# Editing a minibinder against a Pedobacter DUF4468 protein

Our starting design is an 81-residue minibinder with three helices. Its target is a DUF4468 domain-containing protein from Pedobacter, possibly just one domain of it. Every structure and outcome here comes from computer prediction, with no assay behind it.

Target: MNNYKKHFIFLFLYISTIGLGSDLYAQTDYIINNDNAKIMGEIKSHNVDKVKFIPAGEKKVQKFNAEQLKEVYQAGHGVYRSIVREEGGSPSFLQVLEDGKIKLYEYYQAGSTMYSAPMAGGGMGFVGGSSPKKRWYAQKDGGAVADIKSNGIWGSRKNRKDNFLNMIKDNPHVAERYEKADKFSFDFVRSLIVEYNDLKAKEGQK

Starting design: DEDSPEEQLKQILDAYEDNYGPYVPGVPPTPKPGLRPMPPGTTLDEIKAAARRLVERGRRTKRKLQTEEEALDLLVDELER

Co-folded model of the target and the binder:
């Protein structure tokens, strides 16, 4: 009897952890406008610039840009927030991947052929088109949003590394792991953010 | 502001490892879904040389590589030559 109770408690904790931003909100889609009003409905399509949405009880598709909304939720896909990526620039809809002391956002721009036709054996390839573009932006404590990782070849990988190091350098252990690494995969960078946020949450338990 | 040719080469080689796994002599790599397999018998030296040619070509021409995935696909093309 005790084993079943302990297993049941672990299952609840596991579900709650996995369900952050999904299971408790894994209901109908919604948007949150700039007046903080939450409007339930159905997301018909979205990209980094625009959301097409039908409010519950309506049939007409409404179109929103990132300046008009604070947040968008699409069931099965996640939470997206209106984020200004560059000082003085227009906001974009970025997916929230981590939401601690360091917030992690994903800029994702679909490739041309990958979404127009299913591709046997070549789903994410750029056969007949362009590949998806993926960039990660981070923000510490409401500070400046900074580019920290990208699948793009051009630009400054050094600047992205410096941006991230500056955010984690107050934790010597996490900073040392980053500085000693030879490779900086998306998974590795995210793991450092998770560790950093976990350590800061434990300190914040005051 | 822009990465050096050496930094771009390292990025492509890092992307190769992330998507095909670390190079192991005599073991065919298993690409992530959506990527083409490497030609049979491809060596690490051939991969490095092909990647270097892609960087040099992209810097010399108006047709620049956009993403790591595009670079890997062109890497397979280069290795098939």
């Amino acid at each position: 009897m005790n084993n079943y109770k302990k297993h049941f408690i672990f299952l609840f904790l596991y579900i709650s952890t996995i369900g952050l931003g999904s299971d408790l909100y894994a209901q109908t889609d919604y948007i949150i406008n700039n007046d903080n009003a939450k409007i339930m409905g159905e997301i018909k399509s979205h990209n980094v610039d625009k959301v097409k949405f039908i409010p519950a009880g309506e049939k007409k598709v409404q179109k929103f840009n990132a300046e008009q909304l604070k947040e968008v939720y699409q069931a099965g896909h996640g939470v997206y927030r209106s984020i200004v990526r560059e000082e003085g620039g227009s906001p974009s809809f970025l997916q929230v991947l981590e939401d601690g002391k360091i917030k992690l956002y994903e800029y994702y721009q679909a490739g041309s052929t990958m979404y127009s036709a299913p591709m046997a054996g070549g789903g994410m390839g750029f056969v007949g088109g362009s590949s998806p573009k993926k960039r990660w932006y981070a923000q510490k404590d409401g500070g400046a949003v900074a580019d920290i990782k990208s699948n793009g070849i051009w630009g400054s990988r050094k600047n992205r590394k410096d941006n991230f190091l500056n955010m984690i350098k107050d934790n010597p252990h996490v900073a040392e792991r980053y500085e000693k690494a030879d490779k900086f995969s998306f998974d590795f960078v995210r793991s450092l953010i998770v560790e950093y946020n976990d350590l800061k949450a434990k300190e914040g338990q005051k | 502001d822009e990465d050096s040719p050496e930094e771009q080469l390292k990025q492509i080689l890092d992307a190769y490892e992330d998507n095909y796994g670390p190079y192991v002599p005599g073991v065919p790599p298993t690409p992530k879904p959506g990527l083409r397999p490497m030609p049979p018998g491809t060596t690490l030296d051939e991969i490095k040389a092909a990647a270097r040619r892609l960087v040099e070509r992209g810097r010399r021409t108006k047709r620049k590589l956009q993403t790591e995935e595009e670079a890997l696909d062109l890497l397979v093309d280069e290795l098939e030559r």

The binder sits against a target loop running from Asn151 to Ser156. Binder Leu65, Gln66 and Glu68 hydrogen-bond along it, while binder Gln8, Arg59 and Lys64 rest against its Trp154. The binder's first helix adds salt bridges to target Arg157, Asp182 and Lys183.

Each design is compared with the best so far, the template. Edited residues always belong to the binder.

## Glu68→Asn

For binding to the target, is Glu68→Asn an upgrade or a downgrade?

Prediction: A downgrade. Glu68, in helix 3, lies against target Asn151 and shares a backbone hydrogen bond with it. With asparagine, the binder cannot be placed reliably. Either residue could make that bond, so the lost length or charge probably matters.

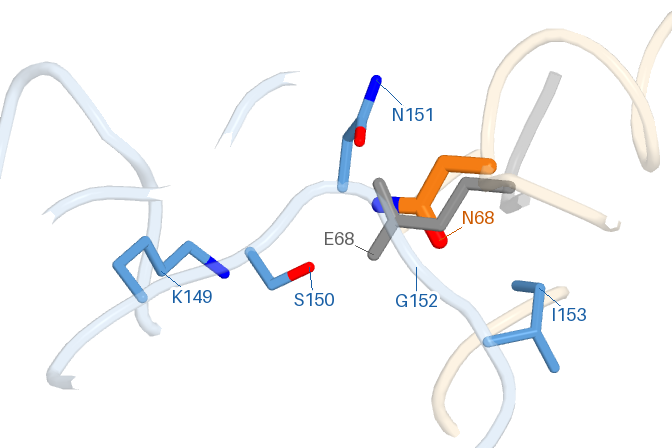
Glu68→Asn near target Asn151 and Ile153, with the old side chain gray, the new one orange and target residues blue. Only one of the repeated predictions is pictured each time, with dashes for its possible hydrogen bonds; the discussion ignores those that don't recur across predictions.

## Ile12→Trp and Gln66→Trp

Are Ile12→Trp and Gln66→Trp together likely to hurt the interaction?

Prediction: Yes, they likely hurt it. Ile12 in helix 1 grazes target Ile153, and Gln66 in the loop before helix 3 bonds to it backbone to backbone. The variant's position is uncertain. Bulky rings may crowd this spot, though we cannot blame either edit alone.

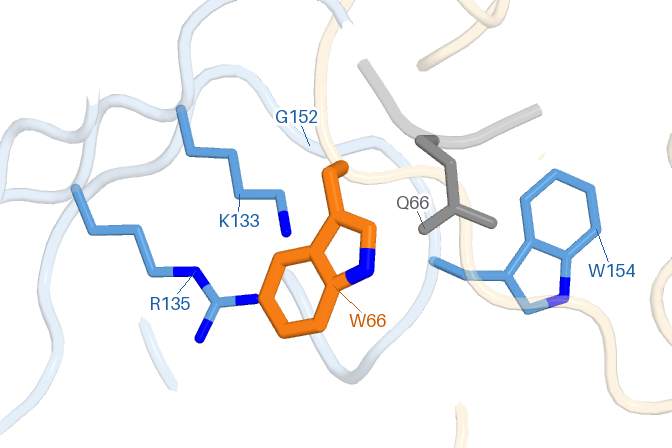
Gln66→Trp near target Gly152 and Trp154.

## Asp3→Tyr and Leu65→Gly

Imagine the template with only Asp3→Tyr and Leu65→Gly changed. How would its affinity compare?

Prediction: Lower affinity. Asp3, near the N-terminus, hydrogen-bonds to the backbone of target Gly155 and Arg157, while Leu65's backbone bonds to target Trp154. No dependable binding arrangement emerges after the edits. Tyrosine may fit poorly, glycine may loosen the loop, or both.

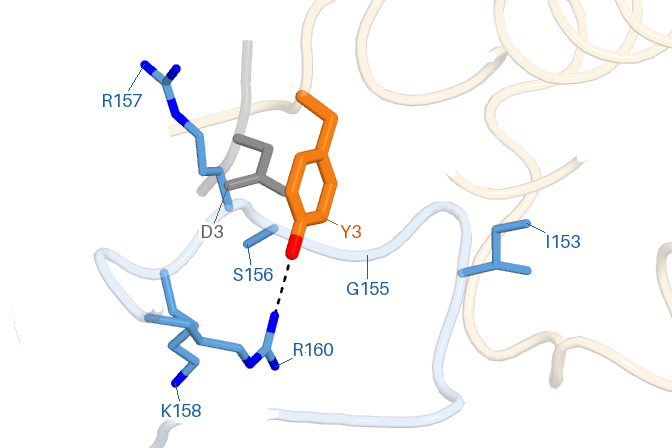
Asp3→Tyr near target Gly155, Ser156 and Arg157.

## Leu65→Ile

Does Leu65→Ile undermine what the template already does well?

Prediction: No, it builds on it by a large margin. Ile65 keeps the backbone hydrogen bond to target Trp154 and now also nestles against that residue. Isoleucine branches close to the backbone, which may steady this loop.

Elsewhere, binder Glu7 gains salt bridges to target Arg157 and Lys161. Binder Asp18 loses its bridge to target Lys183, and binder Lys64 leaves Trp154. This design becomes the template.

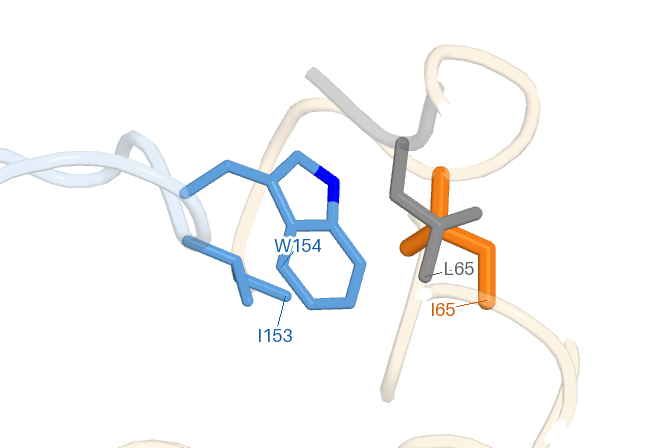
Leu65→Ile beside target Ile153 and Trp154.

## Gln66→Lys

Does Gln66→Lys make the binder bind better?

Prediction: No, binding stays about the same. Both residues bond to target Ile153 through the backbone, which plausibly lets one long, polar side chain stand in for another. The template keeps Gln66.

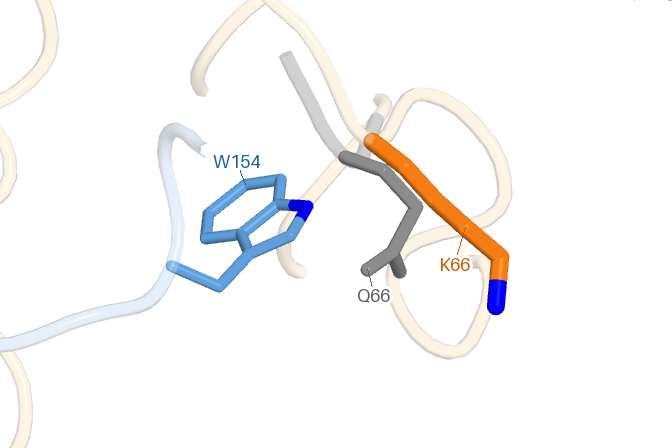
Gln66→Lys near target Trp154.

## Lys64→Pro

Is the Lys64→Pro variant an upgrade or a downgrade?

Prediction: A large downgrade. Lys64 has no lasting target contact in this template, yet with proline the binder has no clear placement. Proline restricts the backbone and could reshape the loop, but the contacts do not explain the loss.

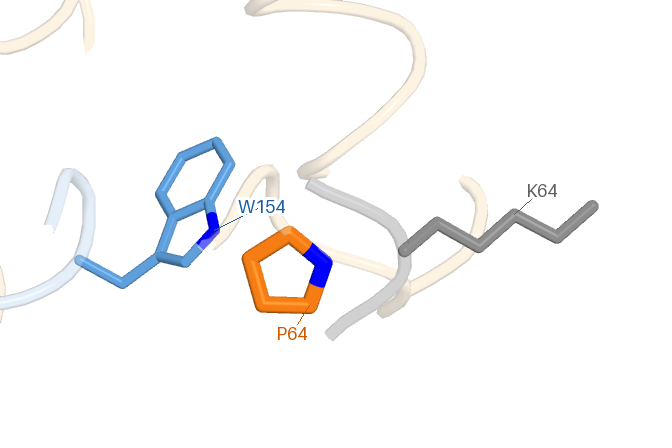
Lys64→Pro near target Trp154, with the variant laid onto the template's pose.

## Gly58→Ile

Is Gly58→Ile likely to hurt the interaction?

Prediction: Yes, it likely hurts it badly. Gly58, in helix 2, just brushes target Trp154, and the isoleucine variant finds no convincing fit. Having no side chain, glycine may leave room that the target's ring or the binder's own fold needs.

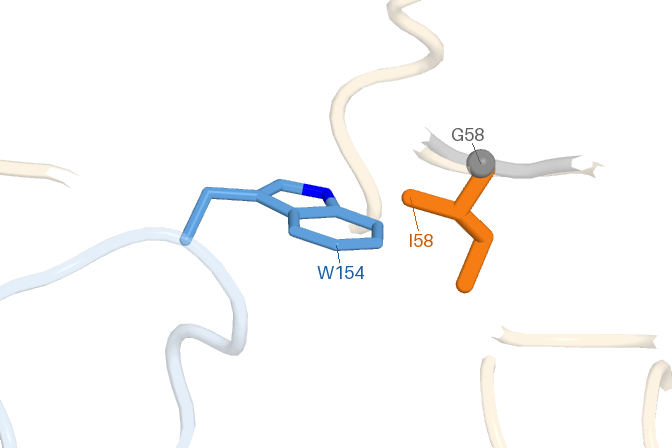
Gly58→Ile near target Trp154, with the variant laid onto the template's pose.

## Glu17→Ile and Arg59→Ile

Suppose a design differs from the template only by Glu17→Ile and Arg59→Ile. How would its affinity compare?

Prediction: Much lower affinity. Glu17 in helix 1 forms a salt bridge with target Lys183, and Arg59 in helix 2 lightly touches Trp154. The variant docks differently, with Ile17 against target Gly129 and Ser130 and Ile59 out of steady contact. Losing the bridge may contribute, but the edits are not tested separately.

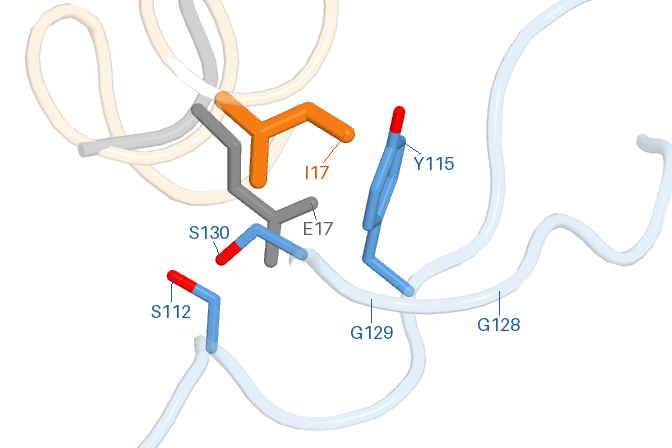
Glu17→Ile near target Gly129 and Ser130, with the old binder laid onto the new pose.

## Glu80→Arg

Does Glu80→Arg undermine what the template does well?

Prediction: Yes, severely. Neither residue, at the end of helix 3, holds a steady target contact. Yet binder Glu7 loses its bridges to target Arg157 and Lys161, while binder Asp18 regains Lys183. The charge reversal may act indirectly, through the fold or the attraction to this basic site.

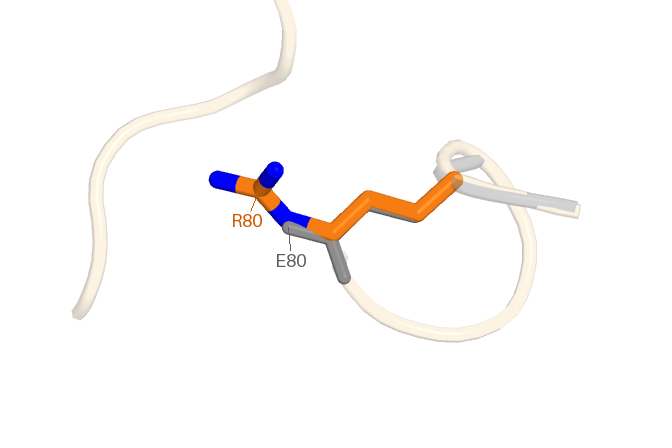
Glu80→Arg, with the old binder laid onto the new pose and no target residue close enough to draw.

## Lys64→Pro and Gln66→Lys

Do Lys64→Pro and Gln66→Lys together make the binder bind better?

Prediction: Yes, binding goes up. Pro64 rests against target Trp154, where Lys64 had no steady contact, and Lys66 keeps the backbone bond to Ile153. Binder Asp3 gains a hydrogen bond to target Ser156's backbone, and binder Glu69 meets Pro132. Binder Thr67 and Glu70 lose their contact with target Asn151 and bond to Ser131, respectively.

Alone, the proline is strongly unfavorable and the lysine neutral, so the gain belongs to the pair. Proline against an aromatic ring is favorable chemistry, but the contacts do not show why it needs Lys66. This design becomes the template.

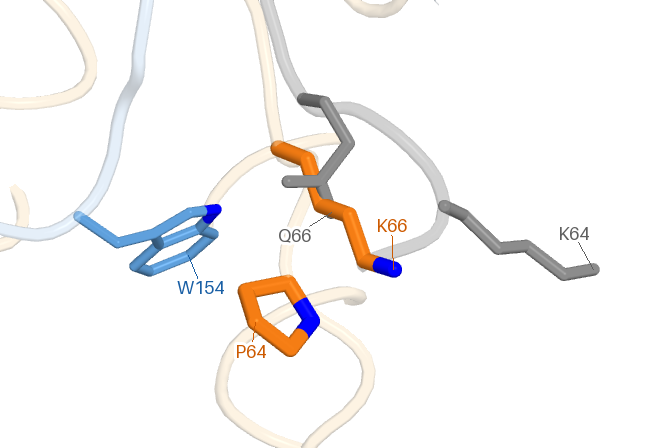
Lys64→Pro and Gln66→Lys beside target Trp154.

## Gln11→Leu and Glu70→Asp

Is combining Gln11→Leu with Glu70→Asp an upgrade or a downgrade?

Prediction: A large downgrade. Gln11, in helix 1, hydrogen-bonds to the backbone of target Ser150 and Gly152 and lies against Ile153 and Arg157. Glu70, in helix 3, only skims target Ser131. The variant cannot be docked with confidence. Leucine's side chain cannot hydrogen-bond, making it the likelier cause, though unproven.

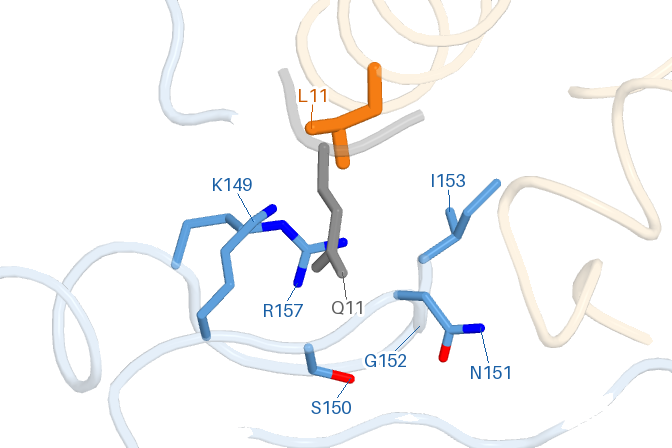
Gln11→Leu near target Ser150, Gly152, Ile153 and Arg157.

## Asp3→Phe and Glu7→Gln

Would Asp3→Phe with Glu7→Gln hurt the interaction?

Prediction: Yes, probably a great deal. Asp3 hydrogen-bonds along the target backbone from Gly155 to Arg157, and Glu7 pairs with target Arg157 and Lys161. Without them, the binder's placement is unresolved. Both edits remove negative charge beside a positive patch, so either could be responsible.

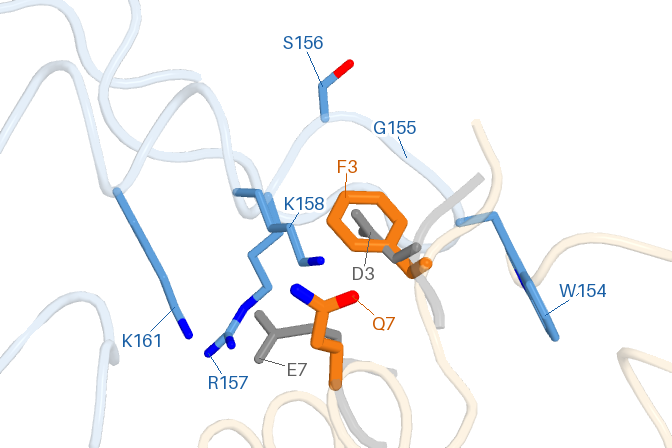
Asp3→Phe and Glu7→Gln near target Arg157 and Lys161, with the variant laid onto the template's pose.

## Gln11→Lys and Ile65→Asp

Picture the template carrying Gln11→Lys and Ile65→Asp. How would its affinity compare?

Prediction: Far lower affinity. The edits replace Gln11's hydrogen-bonding amide and Ile65, which in this template lightly contacts target Ile153 and Trp154. No trustworthy complex results. Lysine may be repelled by target Arg157, and aspartate may suit its hydrophobic neighbors poorly; we cannot separate the effects.

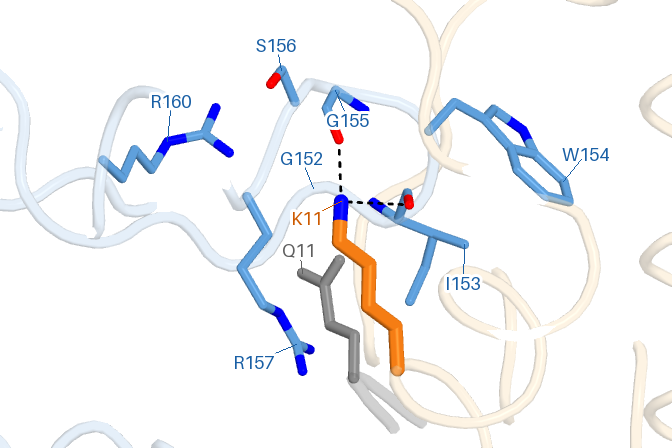
Gln11→Lys near target Gly152, Ile153 and Arg157.

## Gln8→Arg and Arg36→Leu

Do Gln8→Arg and Arg36→Leu undermine the template's hold on the target?

Prediction: Yes, greatly. Gln8, in helix 1, sits against target Ile153 and Trp154, while Arg36, in a loop, grazes Met124. The variant's docking is uncertain. A long, charged arginine may fit badly at position 8, although Leu36 could also contribute.

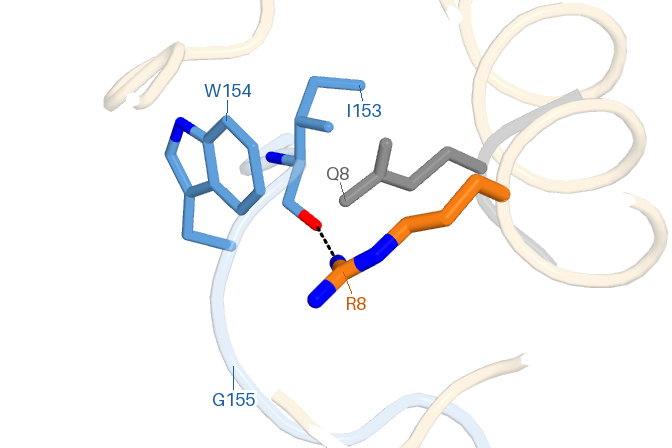
Gln8→Arg near target Ile153 and Trp154.

## Gln8→Leu and Glu80→Ala

Do Gln8→Leu and Glu80→Ala improve binding?

Prediction: No, the design binds much worse. Leucine might seem suited to Gln8's neighbors, target Ile153 and Trp154, but no reliable complex forms. Glutamine's shape or polarity may matter. However, Glu80 has already proved sensitive despite lacking steady target contact, so the cause stays open.

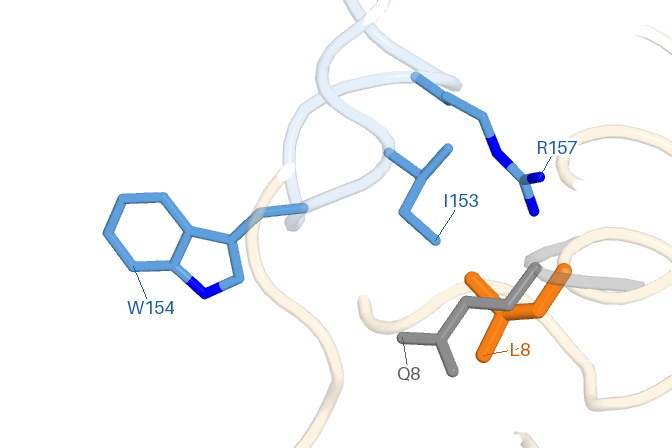
Gln8→Leu near target Ile153, Trp154 and Arg157.

## Glu2→Gln

Is Glu2→Gln an upgrade or a downgrade?

Prediction: Neither; a sideways move. Glu2 skims target Trp154, and Gln2 skims both Trp154 and Gly155, so this terminal charge seems dispensable. Binder Lys10 loses its bridge to target Asp182 and Pro64 slips off Trp154, without apparent cost. The template keeps Glu2.

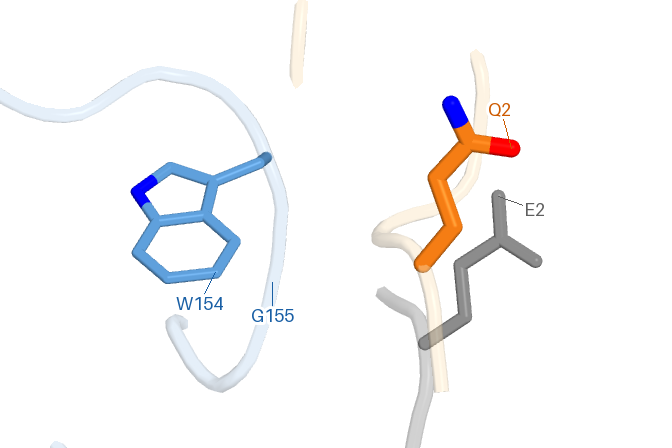
Glu2→Gln near target Trp154 and Gly155.

## What the target wants

The best design carries Lys64→Pro, Leu65→Ile and Gln66→Lys. It is predicted to bind far better than the starting design, with a confidently modelled interface.

Final design: DEDSPEEQLKQILDAYEDNYGPYVPGVPPTPKPGLRPMPPGTTLDEIKAAARRLVERGRRTKRPIKTEEEALDLLVDELER

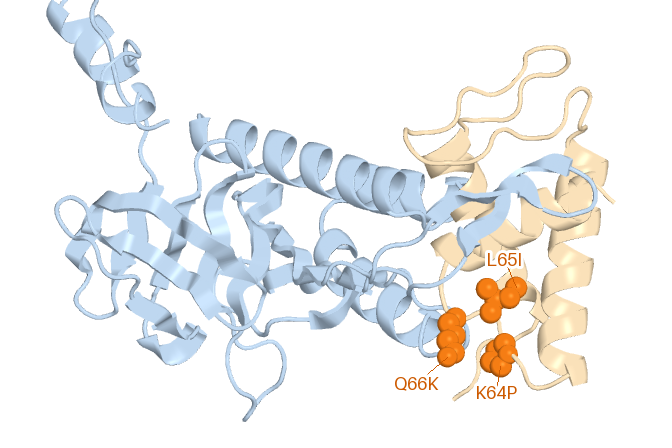
The final complex, with the target pale blue, the binder pale orange and the side chains changed from the start as orange spheres.

The predictions favor a close fit around target Ile153 and Trp154. That means branched, hydrophobic isoleucine at binder position 65, and proline at 64 when accompanied by lysine at 66. Binder Gln8, Ile12 and Arg59 complete this surface, while Gly58 appears to need its small size.

Around it, they favor polar side chains. Binder Asp3 and Gln11 hydrogen-bond to the target backbone. Acidic binder residues meet basic target ones: Glu7 with Arg157 and Lys161, Asp14 with Arg157, Glu17 with Lys183, and Glu68 with Lys149. Binder Lys10 and Lys32 pair with target Asp182 and Asp187.

Single edits argue against isoleucine at 58, asparagine at 68, arginine at 80, and proline at 64 on its own. Paired edits suggest, less firmly, avoiding aromatic rings at 3, 12 and 66, replacing Gln8 or Gln11, or removing the acids at 7 and 17.